# Designing a minibinder for a GerMN domain-containing protein

The target is a GerMN domain-containing protein from a Syntrophomonadaceae bacterium, and the sequence used may be just one domain of it.

Target sequence: MSVLLSTGPIENAAANASTSTSVKVLNNNITGEINADIFVYSLNGEKAQIAGSSFVVPAMSSQYDVFEIIDILQYAVEIILSDASNVLVSVWGKDADANLVAAHRFVNNELSKQDQAARQNNLASGSVRNAAGPKKKASRRRSR

Starting binder, 63 residues: NEEIERLRQKLLASVEEKKERLPRIMKARAGGSEASKRDAKREYEVIMRNLDFQIARLDALAQ

Backbone model:
């Protein structure tokens, strides 16, 4: 079951701003790989993707990726997992001196979760339109 | 079997994508601290080690 995980909006306008963010994925399944699609957004009035990646995580293994967010004042991280069963995700931030920024750590249970099938029913194919009230059209990964 | 080879090819593709990342990261951090540059290299090494272990495990299963 495909699942969307999200940090929601993250404040980064601070003296100790994070200049990088990373997403760690641990696949605790004994068999079966999962796919992770990561999206990093700038939130400067508009939700605009500034980075991302896709990778597979085999059974009983882990993988992660790191993204640059230098000078980004507000951001969000979204992760789509092909299957969230027995999968743990965390999000981390490091400042310009590579120190962990505690306020930008999200462990698995702090990420919002939405069943992607339910999300698809609420949105026309892809991510650019939704049935909720007026808002700007978002251009995300889409096959439409 | 077919599924092991498919997964192995996905991991090899990830290896190639990650190999291209380090030069870009180093360019992005060119104006940053030496600690930041060292951290980028260390993170790259960990990502690559994980991929190497995953591939080696699949190769062992294919025997």
């Amino acid at each position: 079951m495909s699942v969307l995980l999200s940090t929601g909006p993250i404040e980064n306008a601070a003296a100790n701003a994070s200049t990088s963010t990373s997403v760690k994925v641990l696949n605790n399944n004994i068999t079966g790989e999962i796919n992770a699609d990561i999206f990093v957004y700038s939130l400067n009035g508009e939700k605009a993707q500034i980075a991302g990646s896709s990778f597979v995580v085999p059974a009983m293994s882990s993988q992660y990726d790191v993204f640059e967010i230098i000078d980004i004042l507000q951001y969000a991280v979204e992760i789509i997992l092909s299957d969230a069963s027995n999968v743990l995700v965390s999000v981390w931030g490091k400042d310009a001196d590579a120190n962990l920024v505690a306020a930008h750590r999200f462990v698995n249970n702090e990420l919002s979760k939405q069943d992607q099938a339910a999300r698809q029913n609420n949105l026309a194919s892809g991510s650019v339109r939704n049935a909720a009230g007026p808002k700007k059209k978002a251009s995300r990964r889409r096959s439409r | 079997n077919e599924e092991i080879e498919r997964l192995r090819q996905k991991l090899l593709a990830s290896v190639e994508e990650k190999k291209e990342r380090l030069p870009r990261i180093m360019k992005a951090r060119a104006g940053g601290s030496e600690a930041s540059k060292r951290d980028a290299k260390r993170e790259y090494e960990v990502i690559m080690r994980n991929l190497d272990f995953q591939i080696a495990r699949l190769d062992a299963l294919a025997q």

The site on the target consists mainly of strands, including Ser54 to Val56, Met60 to Val66, Glu68 and Lys94. Loops add Glu33, Pro58, Ala59 and Ala96 to Ala98. The binder meets this surface with two helices and the loop between them.

Every complex here is a computed model, and every binding outcome is a prediction rather than a measurement. Each mutant is made from the running best, initially the starting binder, and compared with it. All substitutions are in the binder.

## Helix 1 along the target's strands

Q: Ser14 only grazes the target's Phe55. Does Ser14→Leu leave the predicted affinity intact?

A: No, predicted affinity drops sharply, and the mutant cannot be placed reliably on the target. Leucine would seem a natural partner for an aromatic ring, and the contacts do not explain the loss.

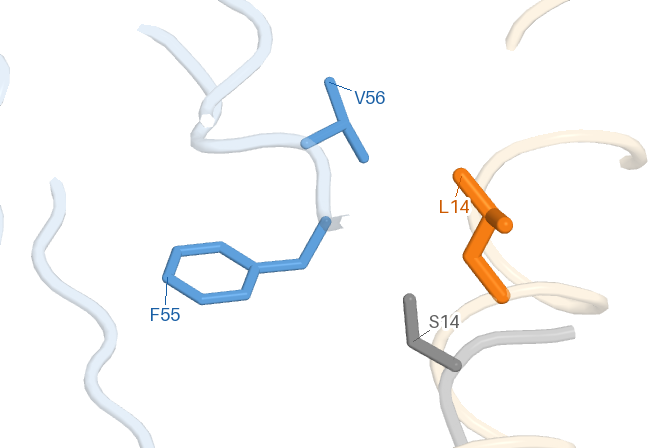
Ser14→Leu overlaid on the earlier pose near Phe55 and Val56, with the old side chain gray, the new one orange and target residues blue. Each close-up shows one of several predicted models, with close polar atoms joined by dashes; some don't hold up in repeat predictions, and the text doesn't count them.

Q: Lys18 rests against the target's Asp65 and forms a salt bridge with it. What would you expect Lys18→Tyr to do to binding strength?

A: It is predicted to weaken it greatly, leaving no dependable pose. The likely reason is that tyrosine brings a bulky ring but no positive charge to pair with the aspartate.

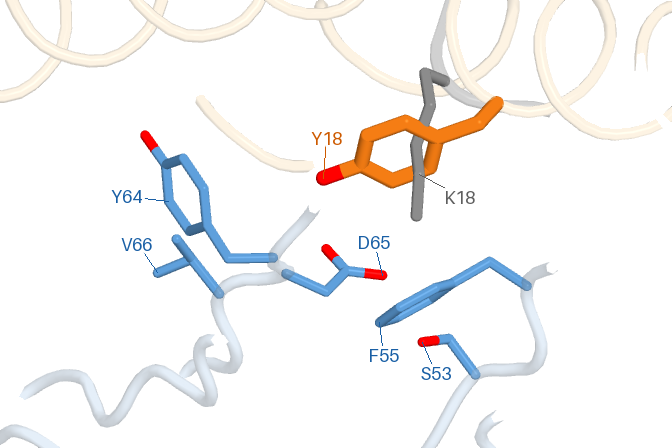
Lys18→Tyr overlaid on the earlier pose, near the target's Phe55, Tyr64 and Asp65.

Q: Leu11 lies against the target's Val56 and Pro58. Does Leu11→Glu tend to improve or spoil modelled binding?

A: It spoils it badly in the model, and no convincing complex emerges. A carboxylate is probably a poor fit for this nonpolar patch, where it would give up water without gaining a partner.

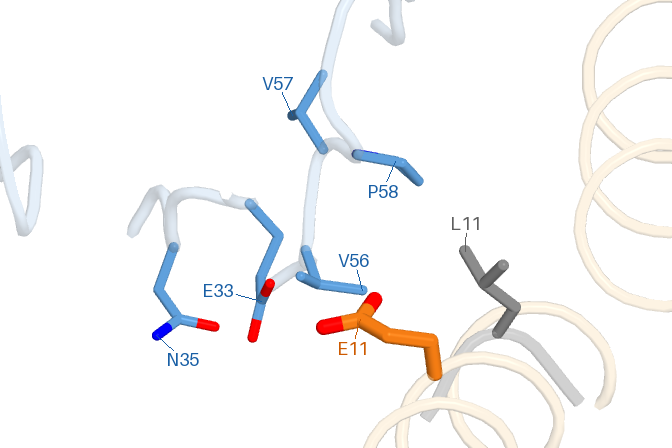
Leu11→Glu overlaid on the earlier pose, beside the target's Val56 and Pro58.

## Helix 2 around the target's Tyr64

Q: Glu43 touches the target's Tyr64 and Val66, makes a backbone hydrogen bond with Tyr64 and pairs with Lys94. Ile47 leans on Tyr64 and has a backbone hydrogen bond with Gln63, while Asn50 brushes Ser62 to Tyr64. Do Glu43→Asp, Ile47→Gln and Asn50→Glu together compromise binding?

A: Yes, predicted binding is severely compromised, and the binder's position becomes uncertain. With three simultaneous substitutions and no trustworthy contacts to inspect, the cause cannot be assigned.

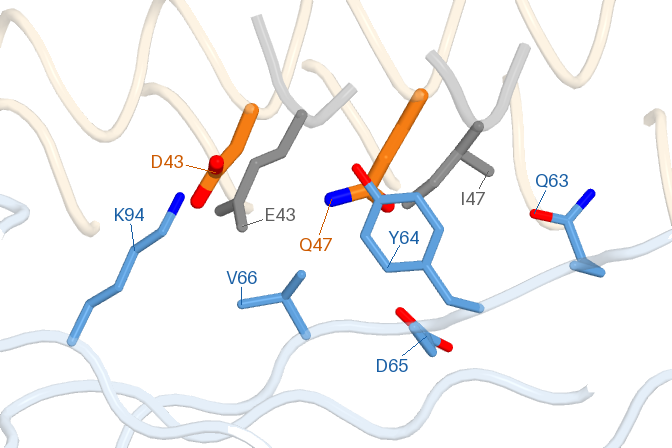
Glu43→Asp and Ile47→Gln overlaid on the earlier pose, near the target's Gln63, Tyr64 and Lys94.

Q: Ala28 just reaches the target's Glu68 and Ile70, while Glu43 and Ile47 both rest on its Tyr64. Is Ala28→Trp with Glu43→Asp and Ile47→Gln affinity-enhancing, affinity-reducing or neutral?

A: Affinity-enhancing, by prediction, and this mutant becomes the running best. Trp28 lies against the target's Glu68. Asp43 gives up the Lys94 salt bridge but hydrogen-bonds to Tyr64, still touching it and Val66. Gln47 rests on Tyr64 and bonds to its backbone.

These polar contacts plausibly help, since an exposed strand backbone offers partners for an amide. The previous mutant shares two of these substitutions, so Glu50 may be harmful, Trp28 helpful, or both.

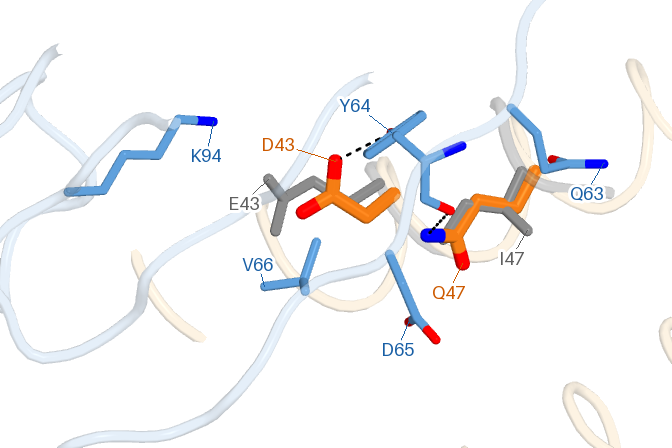
Ile47→Gln and Glu43→Asp, with the target's Tyr64, Val66 and Lys94.

Q: Arg24 has no lasting target contact, Trp28 touches the target's Glu68, and Gln47 bonds to the backbone of its Tyr64. Is the mutant with Arg24→Glu, Trp28→Ala and Gln47→Lys a better binder than the running best?

A: No, it is predicted to be far poorer, with no settled placement. Losing the Gln47 amide could matter, as could a new negative charge facing a rather acidic site, but neither is tested alone.

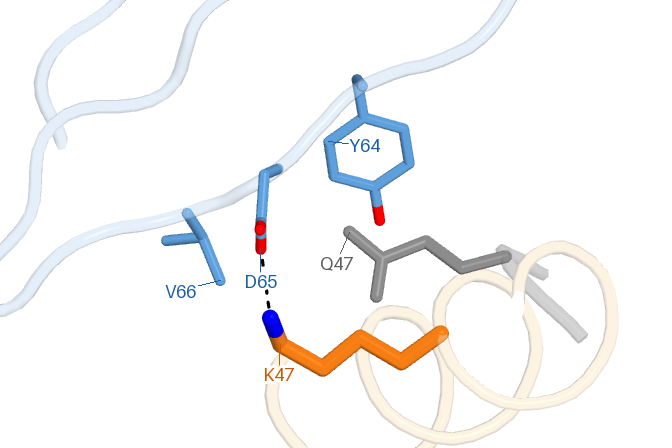
Gln47→Lys, near the target's Tyr64, Asp65 and Val66.

Q: Ser36 skims the target's Ala96 and Ala98. Does Ser36→Ala leave the predicted affinity intact?

A: Yes, predicted affinity is about the same, and the running best keeps its serine. Alanine skims the same residues, which suggests that the hydroxyl contributes little at this edge.

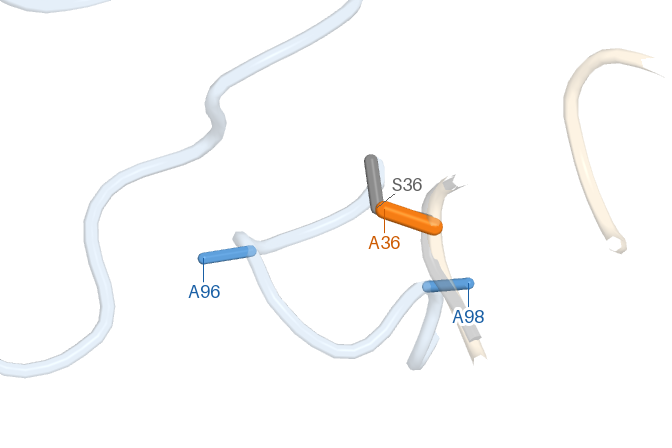
Ser36→Ala, beside the target's Ala96 and Ala98.

Q: Asp43 and Gln47 both hydrogen-bond to the target's Tyr64, and Asn50 lightly touches its Ser62 and Gln63. What should Asp43→Glu, Gln47→Arg and Asn50→Ser do to binding strength?

A: They are predicted to weaken it considerably. Glu43 regains the salt bridge to the target's Lys94, Arg47 forms one with Asp65, and Ser50 bonds to the Ser62 backbone. However, the Tyr64 hydrogen bonds particular to Asp43 and Gln47 disappear, with Glu43 making a backbone bond instead. The new ion pairs may be a poor trade for that fit.

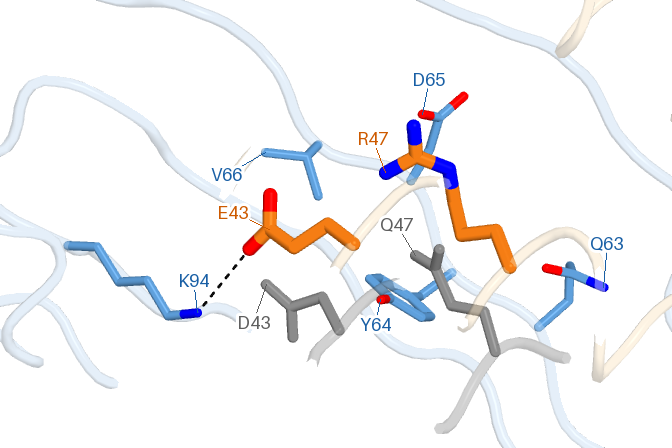
Gln47→Arg and Asp43→Glu, with the target's Tyr64, Asp65 and Lys94.

## The nonpolar patch and the rim

Q: In the running best, which carries Trp28, Asp43 and Gln47, Ser14 still only grazes the target's Phe55. Does Ser14→Leu tend to improve or spoil modelled binding here?

A: It improves modelled binding, and Leu14 is carried forward. The leucine settles against the target's Phe55, and elsewhere the binder gains hydrogen bonds from Gln54 to Gln63 and from Arg57 to the Met60 backbone.

The same substitution fares badly in the starting binder, so its value depends on context. Perhaps the extra nonpolar contact pays off only once helix 2 is seated differently.

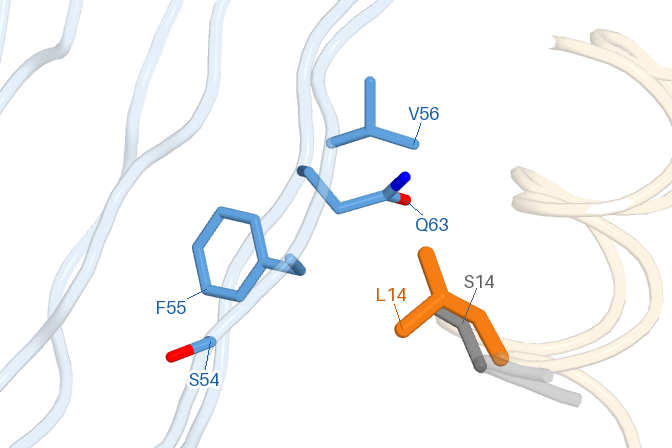
Ser14→Leu, with the target's Phe55, Val56 and Gln63.

Q: Leu11 still covers the target's Val56 and Pro58. Does Leu11→Arg compromise binding?

A: Yes, predicted binding is heavily compromised, and the model finds no reliable arrangement. Both charges fare badly here, so the patch probably needs a nonpolar partner.

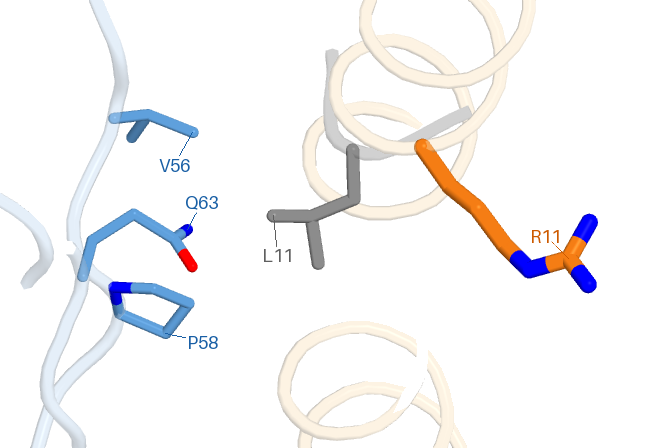
Leu11→Arg overlaid on the earlier pose, near the target's Val56, Pro58 and Gln63.

Q: Lys18 pairs with the target's Asp65. Asp39 pairs with its Lys94 and touches Ala98, and Arg57 bonds to its backbone at Ala59 and Met60. How would you categorise Lys18→His with Asp39→Thr and Arg57→Val?

A: Strongly affinity-reducing, in the prediction, with no credible pose. Each replacement is largely or wholly uncharged, so several polar anchors probably go at once. Their separate costs are unknown.

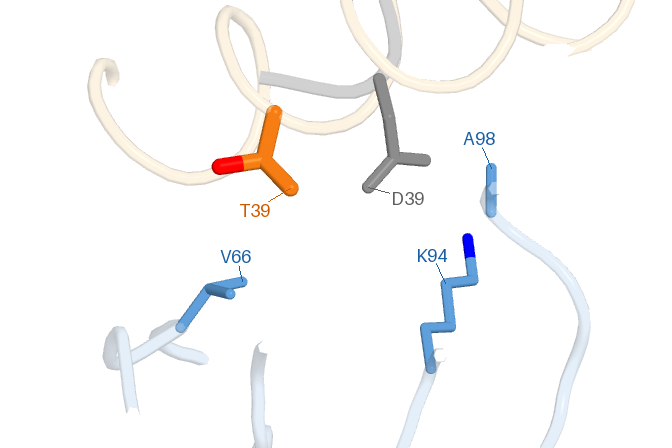
Asp39→Thr, near the target's Val66, Lys94 and Ala98.

Q: Leu12 and Leu22 make no persistent target contact, while Trp28 lies against the target's Glu68. Is the mutant with Leu12→Glu, Leu22→Phe and Trp28→Ala a better binder than the running best?

A: Yes, it is predicted to be better, and it becomes the running best. None of the new residues stays in touch with the target, so contacts do not explain the gain. An effect on the binder's own helices is possible. Trp28 is evidently dispensable in this setting.

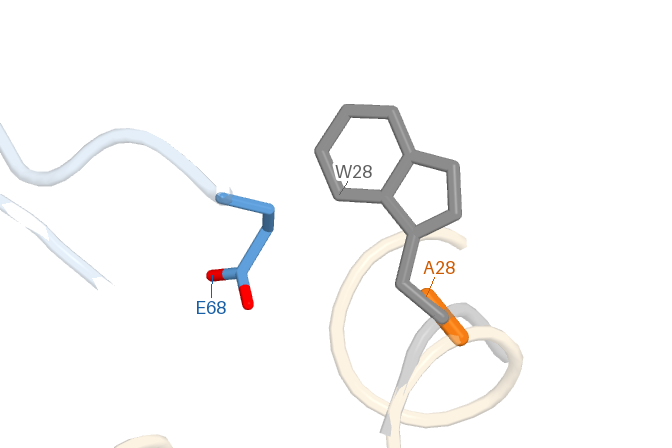
Trp28→Ala, beside the target's Glu68.

## The strand from Ser61 to Asp65 and its neighbors

Q: Lys10 brushes the target's Val56, Glu17 brushes its Ser54, and Gln47 bonds to the backbone of its Tyr64. Do Lys10→Asp, Glu17→Leu and Gln47→Leu leave the predicted affinity intact?

A: No, predicted affinity falls steeply. Asp10 sits against the target's Val56, Leu17 has no regular partner, and Leu47 touches Tyr64 without the hydrogen bond. The binder's Asp43 and Asn50 gain backbone hydrogen bonds, but its Gln54 loses the bond to Gln63. The missing amide and a charge beside nonpolar Val56 are both plausible causes.

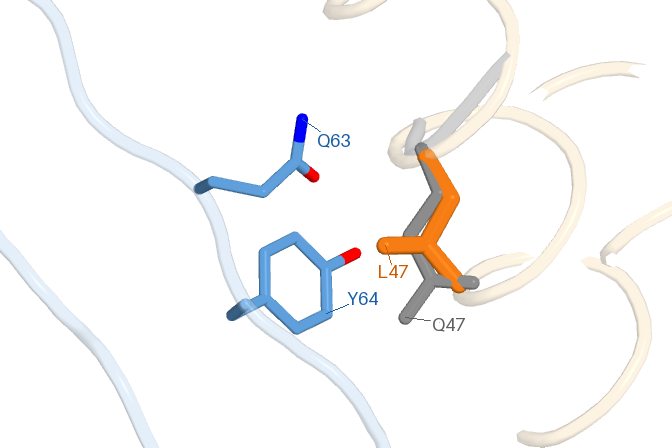
Gln47→Leu with the old binder overlaid on the new pose, near the target's Gln63 and Tyr64.

Q: Lys18 pairs with the target's Asp65, Gly32 in the loop has no regular contact, and Gln47 bonds to the target's Tyr64 backbone. What would you expect from Lys18→Arg, Gly32→Ser and Gln47→Ala?

A: Binding is predicted to weaken. Arg18 keeps the salt bridge and adds a bond to the Tyr64 backbone, while Ser32 stays clear of the target. Ala47 touches Tyr64 but loses the hydrogen bond, and Asp43 swaps its Tyr64 bond for a backbone one. Disturbance around Tyr64 is a likely cause, though losing a flexible loop glycine could contribute.

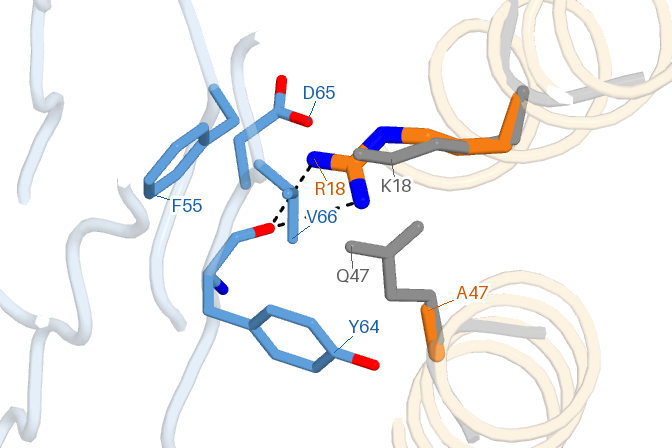
Lys18→Arg and Gln47→Ala, with the target's Tyr64 and Asp65.

Q: Glu17 grazes the target's Ser54, and Ser33 bonds to its Ala96 backbone. Gln54 rests on the target's Pro58 and Ser61 and hydrogen-bonds to Gln63 and the Ser62 backbone. Do Glu17→Tyr, Ser33→Asp and Gln54→Tyr tend to improve or spoil modelled binding?

A: They spoil modelled binding severely, and no secure pose remains. Tyrosine probably cannot reproduce the bonds of the Gln54 amide, but the other two substitutions may share the blame.

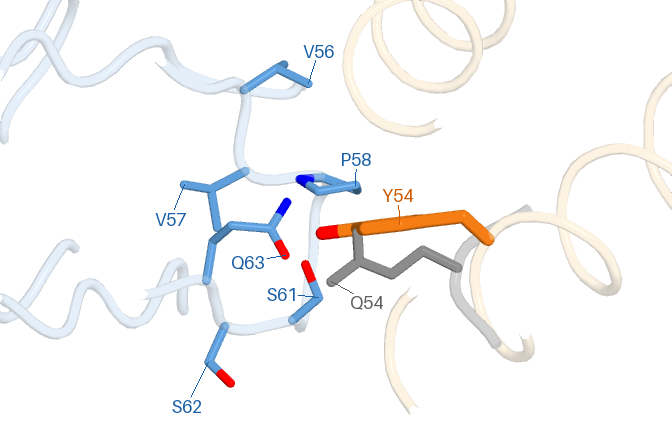
Gln54→Tyr overlaid on the earlier pose, near the target's Pro58, Ser62 and Gln63.

Q: Gln54 touches the target's Pro58 and Ser61 and hydrogen-bonds to its Ser62 backbone and Gln63. Does Gln54→Glu alone compromise binding?

A: Yes, predicted binding suffers greatly. Glu54 still touches Pro58 and Ser61, but the hydrogen bonds vanish. Glutamate has nearly the same shape as glutamine, yet it is charged and cannot donate a hydrogen bond, which points to the amide as the important feature.

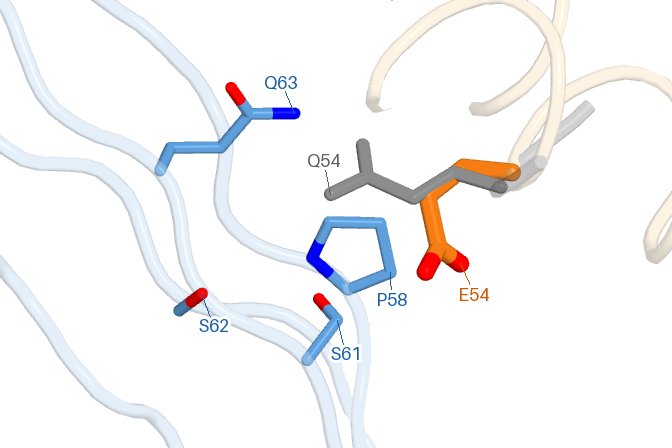
Gln54→Glu, with the target's Pro58, Ser61, Ser62 and Gln63.

## What the target wants

The best design overall carries Leu12→Glu, Ser14→Leu, Leu22→Phe, Glu43→Asp and Ile47→Gln, with position 28 back at alanine. It is predicted to bind far better than the starting binder, and its interface is modelled with confidence.

Final binder: NEEIERLRQKLEALVEEKKERFPRIMKARAGGSEASKRDAKRDYEVQMRNLDFQIARLDALAQ

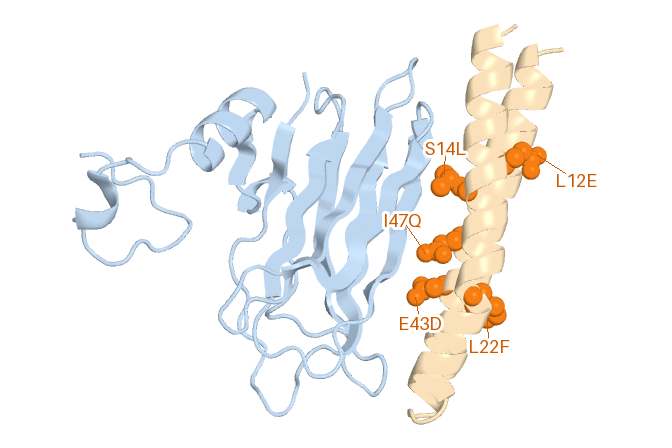
The final complex, with the target pale blue, the binder pale orange and side chains that differ from the start as orange spheres.

On helix 1, the predictions favor nonpolar side chains against the target's Phe55, Val56 and Pro58: Leu11 and, given a suitable background, Leu14. They also favor a positive residue at position 18, facing the target's Asp65. The binder's Arg21 and Arg29 add salt bridges to Asp65 and Glu68, though neither is tested.

On helix 2, they favor neutral amides that bond to the target's strand, with Gln54 at Ser62 and Gln63, and Gln47 at Tyr64 alongside the short Asp43. The evidence is direct for Gln54, but comes only from combined substitutions for positions 43 and 47. The same caution applies to keeping the binder's Ser33, Asp39 and Arg57, which hold the target's Ala96, Lys94 and Ala59 to Met60, respectively.

The predictions argue against either charge at position 11, tyrosine at 18, an acid at 54, and trading the hydrogen bonds around the target's Tyr64 for extra salt bridges.